Engineer: The target is a nucleic acid-binding protein from Lactobacillales.

Target sequence: MQWSLNEIRKRETINFDEVLDLEKNLKERYPEVISLTPVHVAGSVSYEDGLYLLDYQADYTLSLPSTRSLEQVDLVNDIPVNETFVTEDYLKEEKNLLEDENVLILERDAISLDESVADNIILEIPLRVLTPAEEENDNLPSGNDWEILSEEDYALKQEEKESEKKSPFASLDGLFD

Starting minibinder: QSSRIKNLLKRIFKKLRQLLRELEDVSADDPEEKERLEERYIQIYEKALVIIFIYKSESGDDDDLEELLKEFRKFQ

Folding the sequences together gives this model.
């Protein structure tokens, strides 16, 4: 489901209450997905003064293998999404928005609800997907023990791991397809 | 595909900014909520690292990615 920017401008506000079938889309992008229920999305897309506002609630169940045991884990989610889109031309004229705003850039003359929902579903997937039993036995370090890596340090650590046959990137390899 | 990756990283940056604001507002009397938010922050940050690493290995460096990396380094 998508709207042209012209349609959004003309109607000013478009309300929606939809059920999206995104399982095939997600499996192509994130092959480790076992299943995704129909995604219920309700909200609005609106236009005001060069800003396109997409606001919705999405509910779904996503099934993935545990990162530890590969047993099936069901993630039951109900997430709010609030996104602001601007055109490239608008962005060139309103540089102050770049410093203070979480704006997304429109490179097409349309907003895709399916694309927004699919991206936000993928972003809600924790890097460690654990069964309830595994969560009880999880030995995660405290906040003080966490290490924030630079992208350069991360690349160095991955080069060290390339001597091994398996990559920790398998769960994210499809994100760019 | 480049716009797809840019918007995905911007969505991540939005979540990281939201978590930083929540961490500023968390009560000193609720250390469990603070730890939960810190764990969530690290999880989202690591998604950005993985996405950047994959993108650089597939596409190399470009000007758009360099702009996003400048923003990303603010979260370190």
């Amino acid at each position: 489901m998508q709207w042209s920017l012209n349609e959004i401008r003309k109607r000013e506000t478009i309300n929606f209450d939809e059920v999206l079938d995104l399982e095939k889309n997600l499996k192509e992008r994130y092959p480790e997905v076992i299943s995704l229920t129909p995604v219920h999305v309700a909200g609005s897309v609106s236009y005001e003064d060069g800003l396109y506002l997409l606001d919705y609630q999405a509910d779904y169940t996503l099934s993935l293998p545990s990162t530890r045991s590969l047993e099936q884990v069901d993630l039951v989610n109900d997430i709010p999404v609030n996104e602001t889109f601007v055109t490239e031309d608008y962005l060139k004229e309103e540089k102050n928005l770049l410093e203070d705003e979480n704006v997304l850039i429109l490179e097409r003359d349309a907003i895709s609800l399916d694309e927004s929902v699919a991206d936000n579903i993928i972003l809600e997937i924790p890097l460690r997907v654990l069964t309830p039993a595994e969560e009880e036995n999880d030995n995660l370090p405290s906040g003080n023990d966490w290490e924030i890596l630079s992208e350069e340090d991360y690349a160095l650590k991955q080069e060290e791991k390339e001597s091994e046959k398996k990559s920790p990137f398998a769960s994210l390899d499809g994100l760019f397809d | 595909q480049s716009s797809r990756i840019k918007n995905l990283l911007k969505r991540i940056f939005k979540k990281l900014r939201q978590l930083l604001r929540e961490l500023e507002d968390v009560s000193a009397d609720d250390p469990e909520e603070k730890e939960r938010l810190e764990e969530r922050y690290i999880q989202i940050y690591e998604k950005a690292l993985v996405i950047i690493f994959i993108y650089k290995s597939e596409s190399g460096d470009d000007d758009d990615l360099e702009e996003l990396l400048k923003e990303f380094r603010k979260f370190q």

All structures and binding changes here are computed predictions, not observations.

The first swap is K47L. The binder's K47, in helix 2, rests against target L123 and hydrogen-bonds to the I125 backbone. Is predicted binding tighter, looser or the same?

Analyst: Tighter, so this becomes the best design so far. The binder shifts, and L47 meets target F169 and L172. Leucine probably suits these nonpolar neighbors better than charged lysine does.

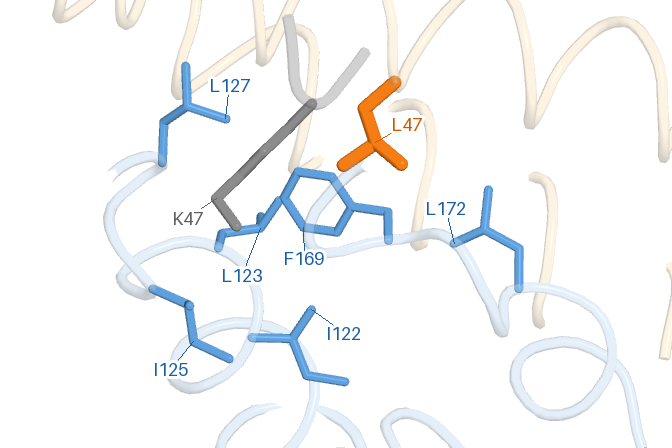
K47L near target L123, I125, F169 and L172, with the old side chain gray, the new one orange and target residues blue. Throughout, dashed lines are the polar contacts of just the one model drawn; the text counts only contacts that most of the models share.

Engineer: Next come R11A and R40N. Binder R11, in helix 1, lies against target L104 and S116 and salt-bridges E83 and D119. R40 pairs with target E124 and bonds to the L123 backbone. Is the change favorable?

Analyst: No, it is predicted to be highly unfavorable, and we discard it. No reliable binding position emerges. Losing positive charges that face acidic residues is a plausible cause, though neither swap is isolated.

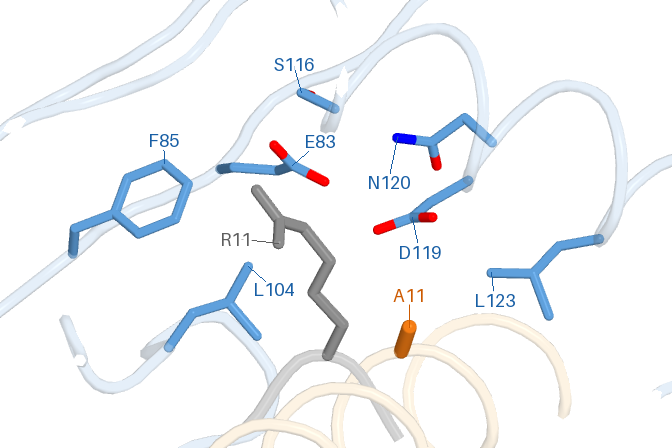
R11A near target E83, L104, S116 and D119.

Engineer: Would you expect N7L with R11W to help engagement? Binder N7 touches target L104 and bonds to the I105 backbone, while R11 holds those same salt bridges.

Analyst: No, it should hinder engagement severely, so we drop both. The binder's placement becomes uncertain. Tryptophan offers bulk but no charge for E83 and D119, and leucine cannot replace asparagine's hydrogen bond. Either could contribute.

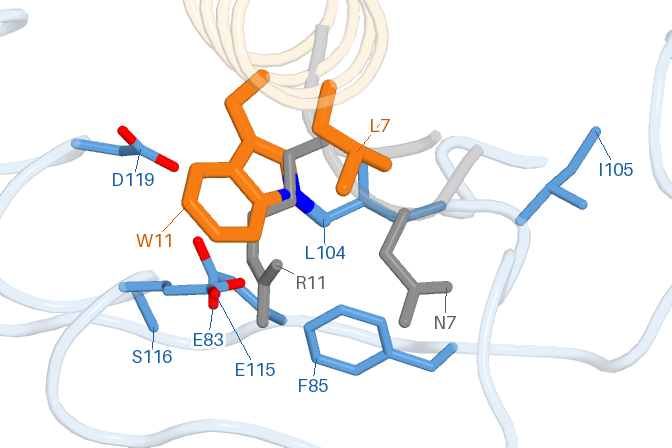
R11W and N7L near target E83, L104, I105 and D119.

Engineer: What is your verdict on N7F with I51L? N7 still contacts target L104 and I105, and binder I51 leans on target F176.

Analyst: Looser in the prediction, so neither stays. F7 reaches target F85, L104, I105 and L106, but L51 has no lasting contact, and binder I54 also loses F176. Those losses may outweigh the added packing, or the ring may fit poorly.

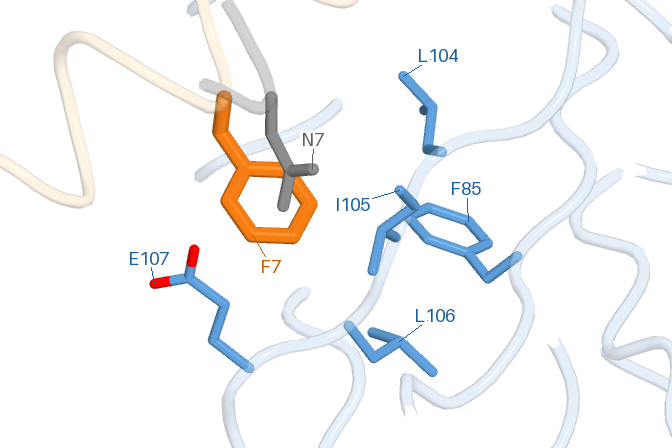
N7F near target F85, L104, I105 and L106.

Engineer: Is R11V with I54F favorable? R11 bridges target E83 and D119, and binder I54 sits against target F176.

Analyst: No, predicted binding is far worse, with no dependable pose, and both are dropped. Every design replacing R11 has fared this way. Each carries a second swap, but the pattern suggests the arginine is an anchor.

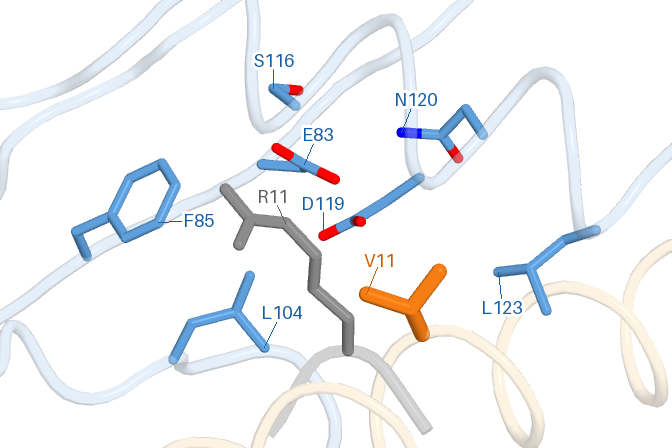
R11V near target E83, L104, S116 and D119.

Engineer: Should E32R with Q43Y help? Both are in binder helix 2, where E32 has no stable target contact and Q43 touches target L127.

Analyst: Yes, they should help, and we keep both. Y43 covers target P126 and L127, while R32 makes no persistent contact. An aromatic ring against nonpolar loop residues is a likely explanation, although the charge reversal could matter too.

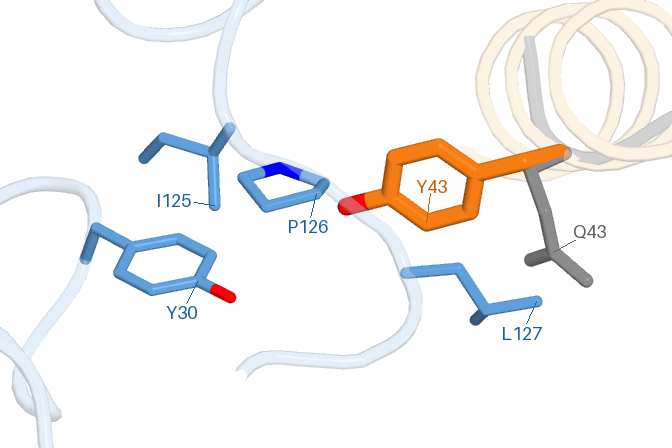
Q43Y near target P126 and L127, with the old binder overlaid on the new pose.

Engineer: Binder L49 rests on target E151 and Y154. Does L49M make binding tighter, looser or the same?

Analyst: About the same, by prediction, so L49 stays. M49 makes no consistent contact, and binder I42 and Y45 lose target W146 and I148. This outlying patch may contribute little.

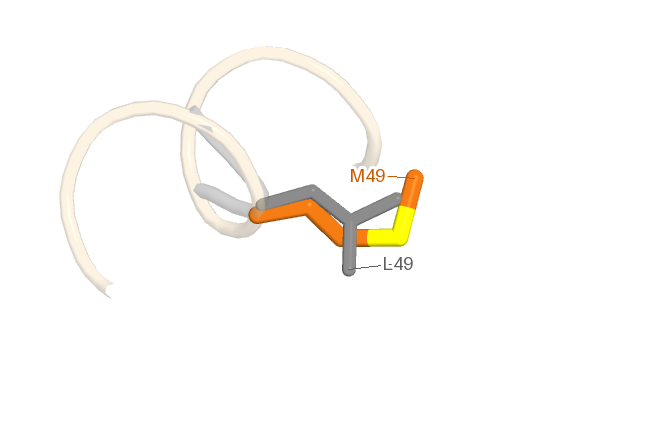
L49M, with the old binder overlaid on the new pose and no target residue close enough to draw.

Engineer: Would F53Y with D64E be favorable? Binder F53 contacts target Y154, A155 and Q158, and D64, in helix 3, sits near the similarly charged target E107.

Analyst: It is predicted to be neutral, and we keep neither. Y53 retains those contacts and adds target L172, while E64 lies near both E88 and E107. The chemistry changes little: a ring remains a ring, and an acid still faces acids.

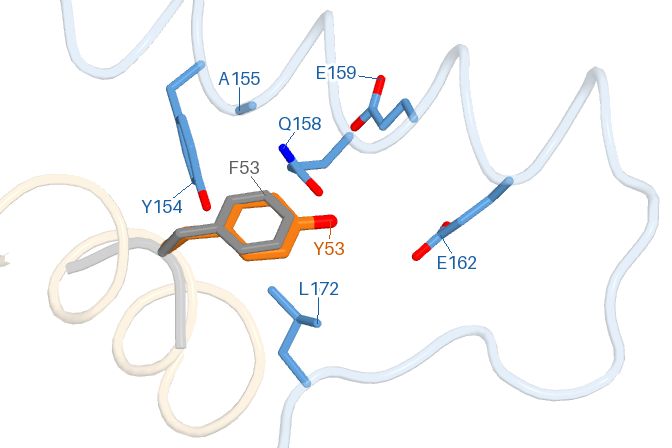
F53Y near target Y154, A155, Q158 and L172.

Engineer: Binder V50 only grazes target Y154. Would you expect V50F to help?

Analyst: No, modeled engagement seems unaffected, so valine stays. F50 meets target F169, while binder R4 loses its packing on E115 and R17 on N102. The larger ring seems tolerated without a net benefit.

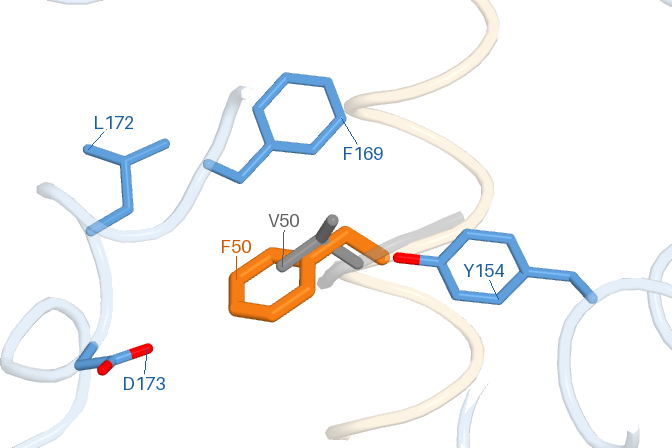
V50F near target Y154, F169 and L172.

Engineer: Binder N7 now just brushes target L104, I105 and E115. What is the verdict on N7M?

Analyst: Tighter in the model, giving a new best design so far. M7 settles against target F85 and L104, and binder Q1, R4 and L8 gain contact with F176. Flexible, nonpolar methionine probably fits this patch well. Leucine and phenylalanine appeared here only alongside other swaps, so we cannot rank them against it.

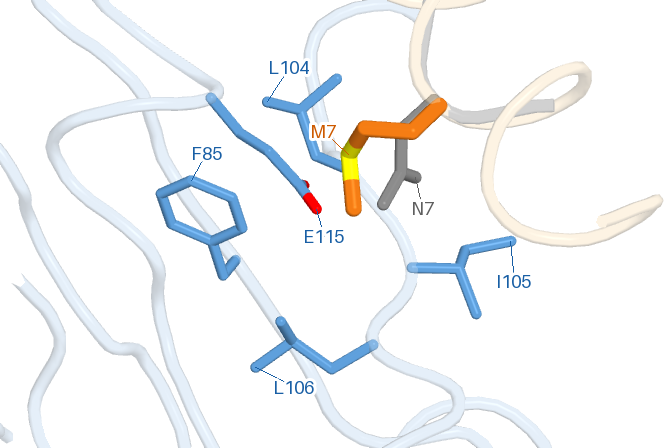
N7M near target F85, L104, I105 and L106.

Engineer: Is R4Y with I44M favorable? Binder R4 salt-bridges target E115 and touches F176, but sits near positive R29. Binder I44 scarcely reaches target L123.

Analyst: No, it is predicted to be unfavorable, and we drop both. Y4 hydrogen-bonds to target R29 and D119 and touches L175, and M44 meets L123. However, the E115 bridge goes, as do binder L8's contact with F176 and K74's bridge to E101. These contacts do not single out a cause.

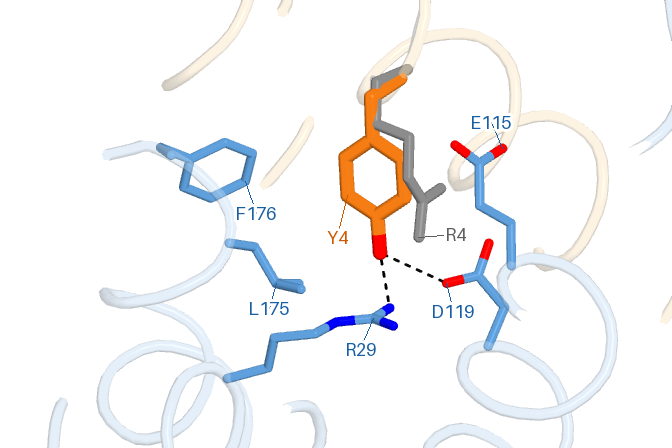
R4Y near target R29, E115, D119 and L175.

Engineer: Should I54T with K74E help? Binder I54 lies against target L172 and F176, and K74 pairs with target E101.

Analyst: No, predicted engagement is about the same, so neither is adopted. T54 keeps only F176, and E74 has no stable partner. The E101 bridge appears dispensable.

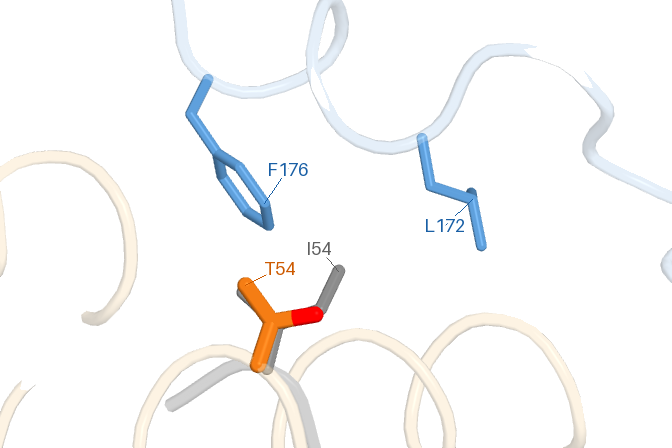
I54T near target L172 and F176.

Engineer: The binder's last residue, Q76, skims target I148 through E151. Is Q76M tighter, looser or the same?

Analyst: The same, as computed, and Q76 stays. M76 finds no lasting contact, perhaps because a loose chain end does little to hold it in place.

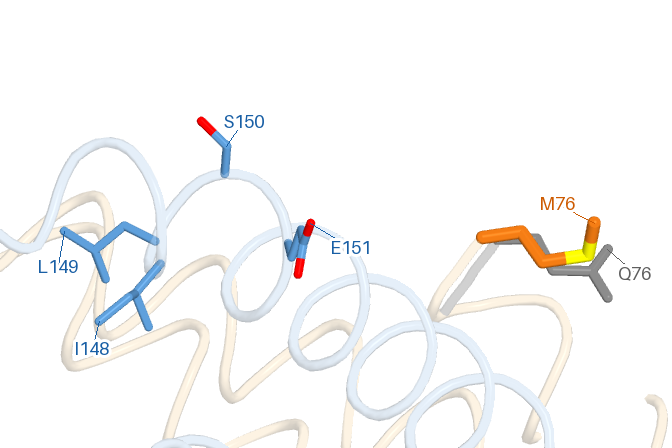
Q76M near target I148, L149, S150 and E151.

Engineer: Are K10R and R40K favorable together? Binder K10 touches target L104, while R40 rests on target E124 and bonds to the L123 backbone.

Analyst: Yes, the prediction is favorable, and both carry forward. R10 lies against target I105, and K40 hydrogen-bonds to the backbones of L123 and I125. Both stay positive, and lysine's compact tip may suit those backbone oxygens, though the credit cannot be divided.

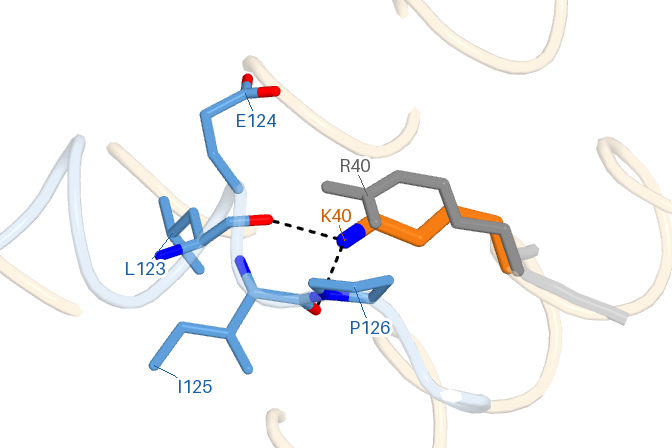
R40K near target L123, E124 and I125.

Engineer: Would R4E with L8F help? Binder R4, still near target R29, touches E115 and F176 and bonds to the backbone from L175 to D177. Binder L8 contacts target D119 and F176.

Analyst: Yes, they should help, and we keep both. The pose shifts, F8 lies against target D119 and L123, and binder R11 gains a salt bridge to E115. E4 removes the like-charge pairing with R29 but creates one with E115. The ring's packing and the extra bridge may explain the gain, but neither swap is tested alone.

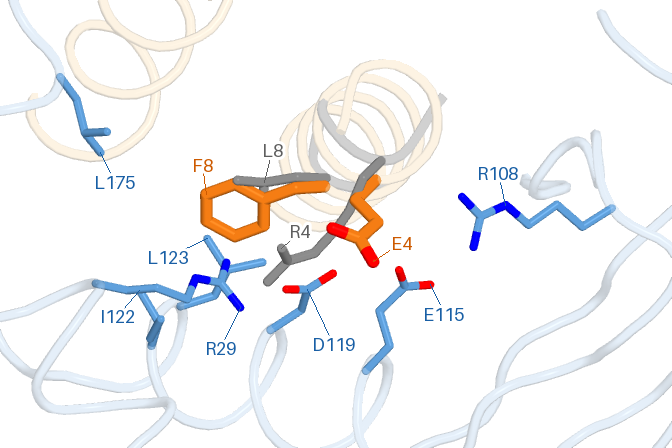
R4E and L8F near target R29, E115, D119 and L123.

Engineer: Which design is best overall?

Analyst: That one, carrying R4E, N7M, L8F, K10R, E32R, R40K, Q43Y and K47L. It is predicted to bind far better than the start, with a confidently modeled interface.

Final sequence: QSSEIKMFLRRIFKKLRQLLRELEDVSADDPREKERLEEKYIYIYELALVIIFIYKSESGDDDDLEELLKEFRKFQ

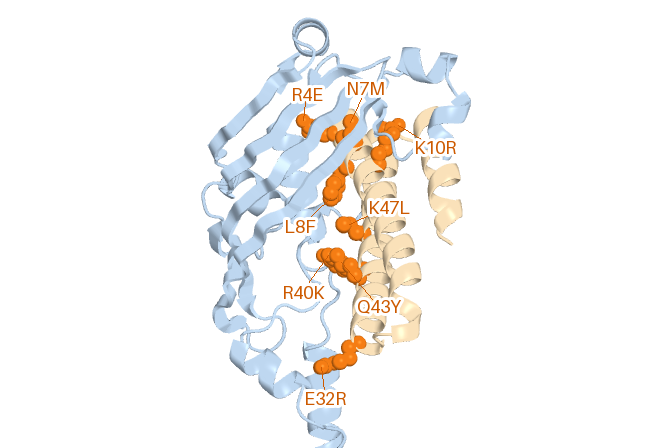
The final complex, with the target pale blue, the binder pale orange and side chains that differ from the start as orange spheres.

Engineer: What does this target want from a binder?

Analyst: The predictions favor positive side chains facing its acids, with nonpolar packing alongside. In binder helix 1, that means R11 against target E83, E115 and D119, and K15 against E124. Beside them, methionine at 7 covers target F85 and L104, and phenylalanine at 8 meets L123.

In helix 2, they favor lysine at 40 for the target's L123 and I125 backbone, and tyrosine at 43 against L127 and P168. Leucine is preferred over lysine at 47, although it has no steady contact in the final pose. The swaps tried at binder positions 49, 50, 53 and 76 bring no predicted gain.

Avoid treating extra contacts as proof of improvement and, above all, avoid replacing R11, since every design without it is predicted to bind far worse.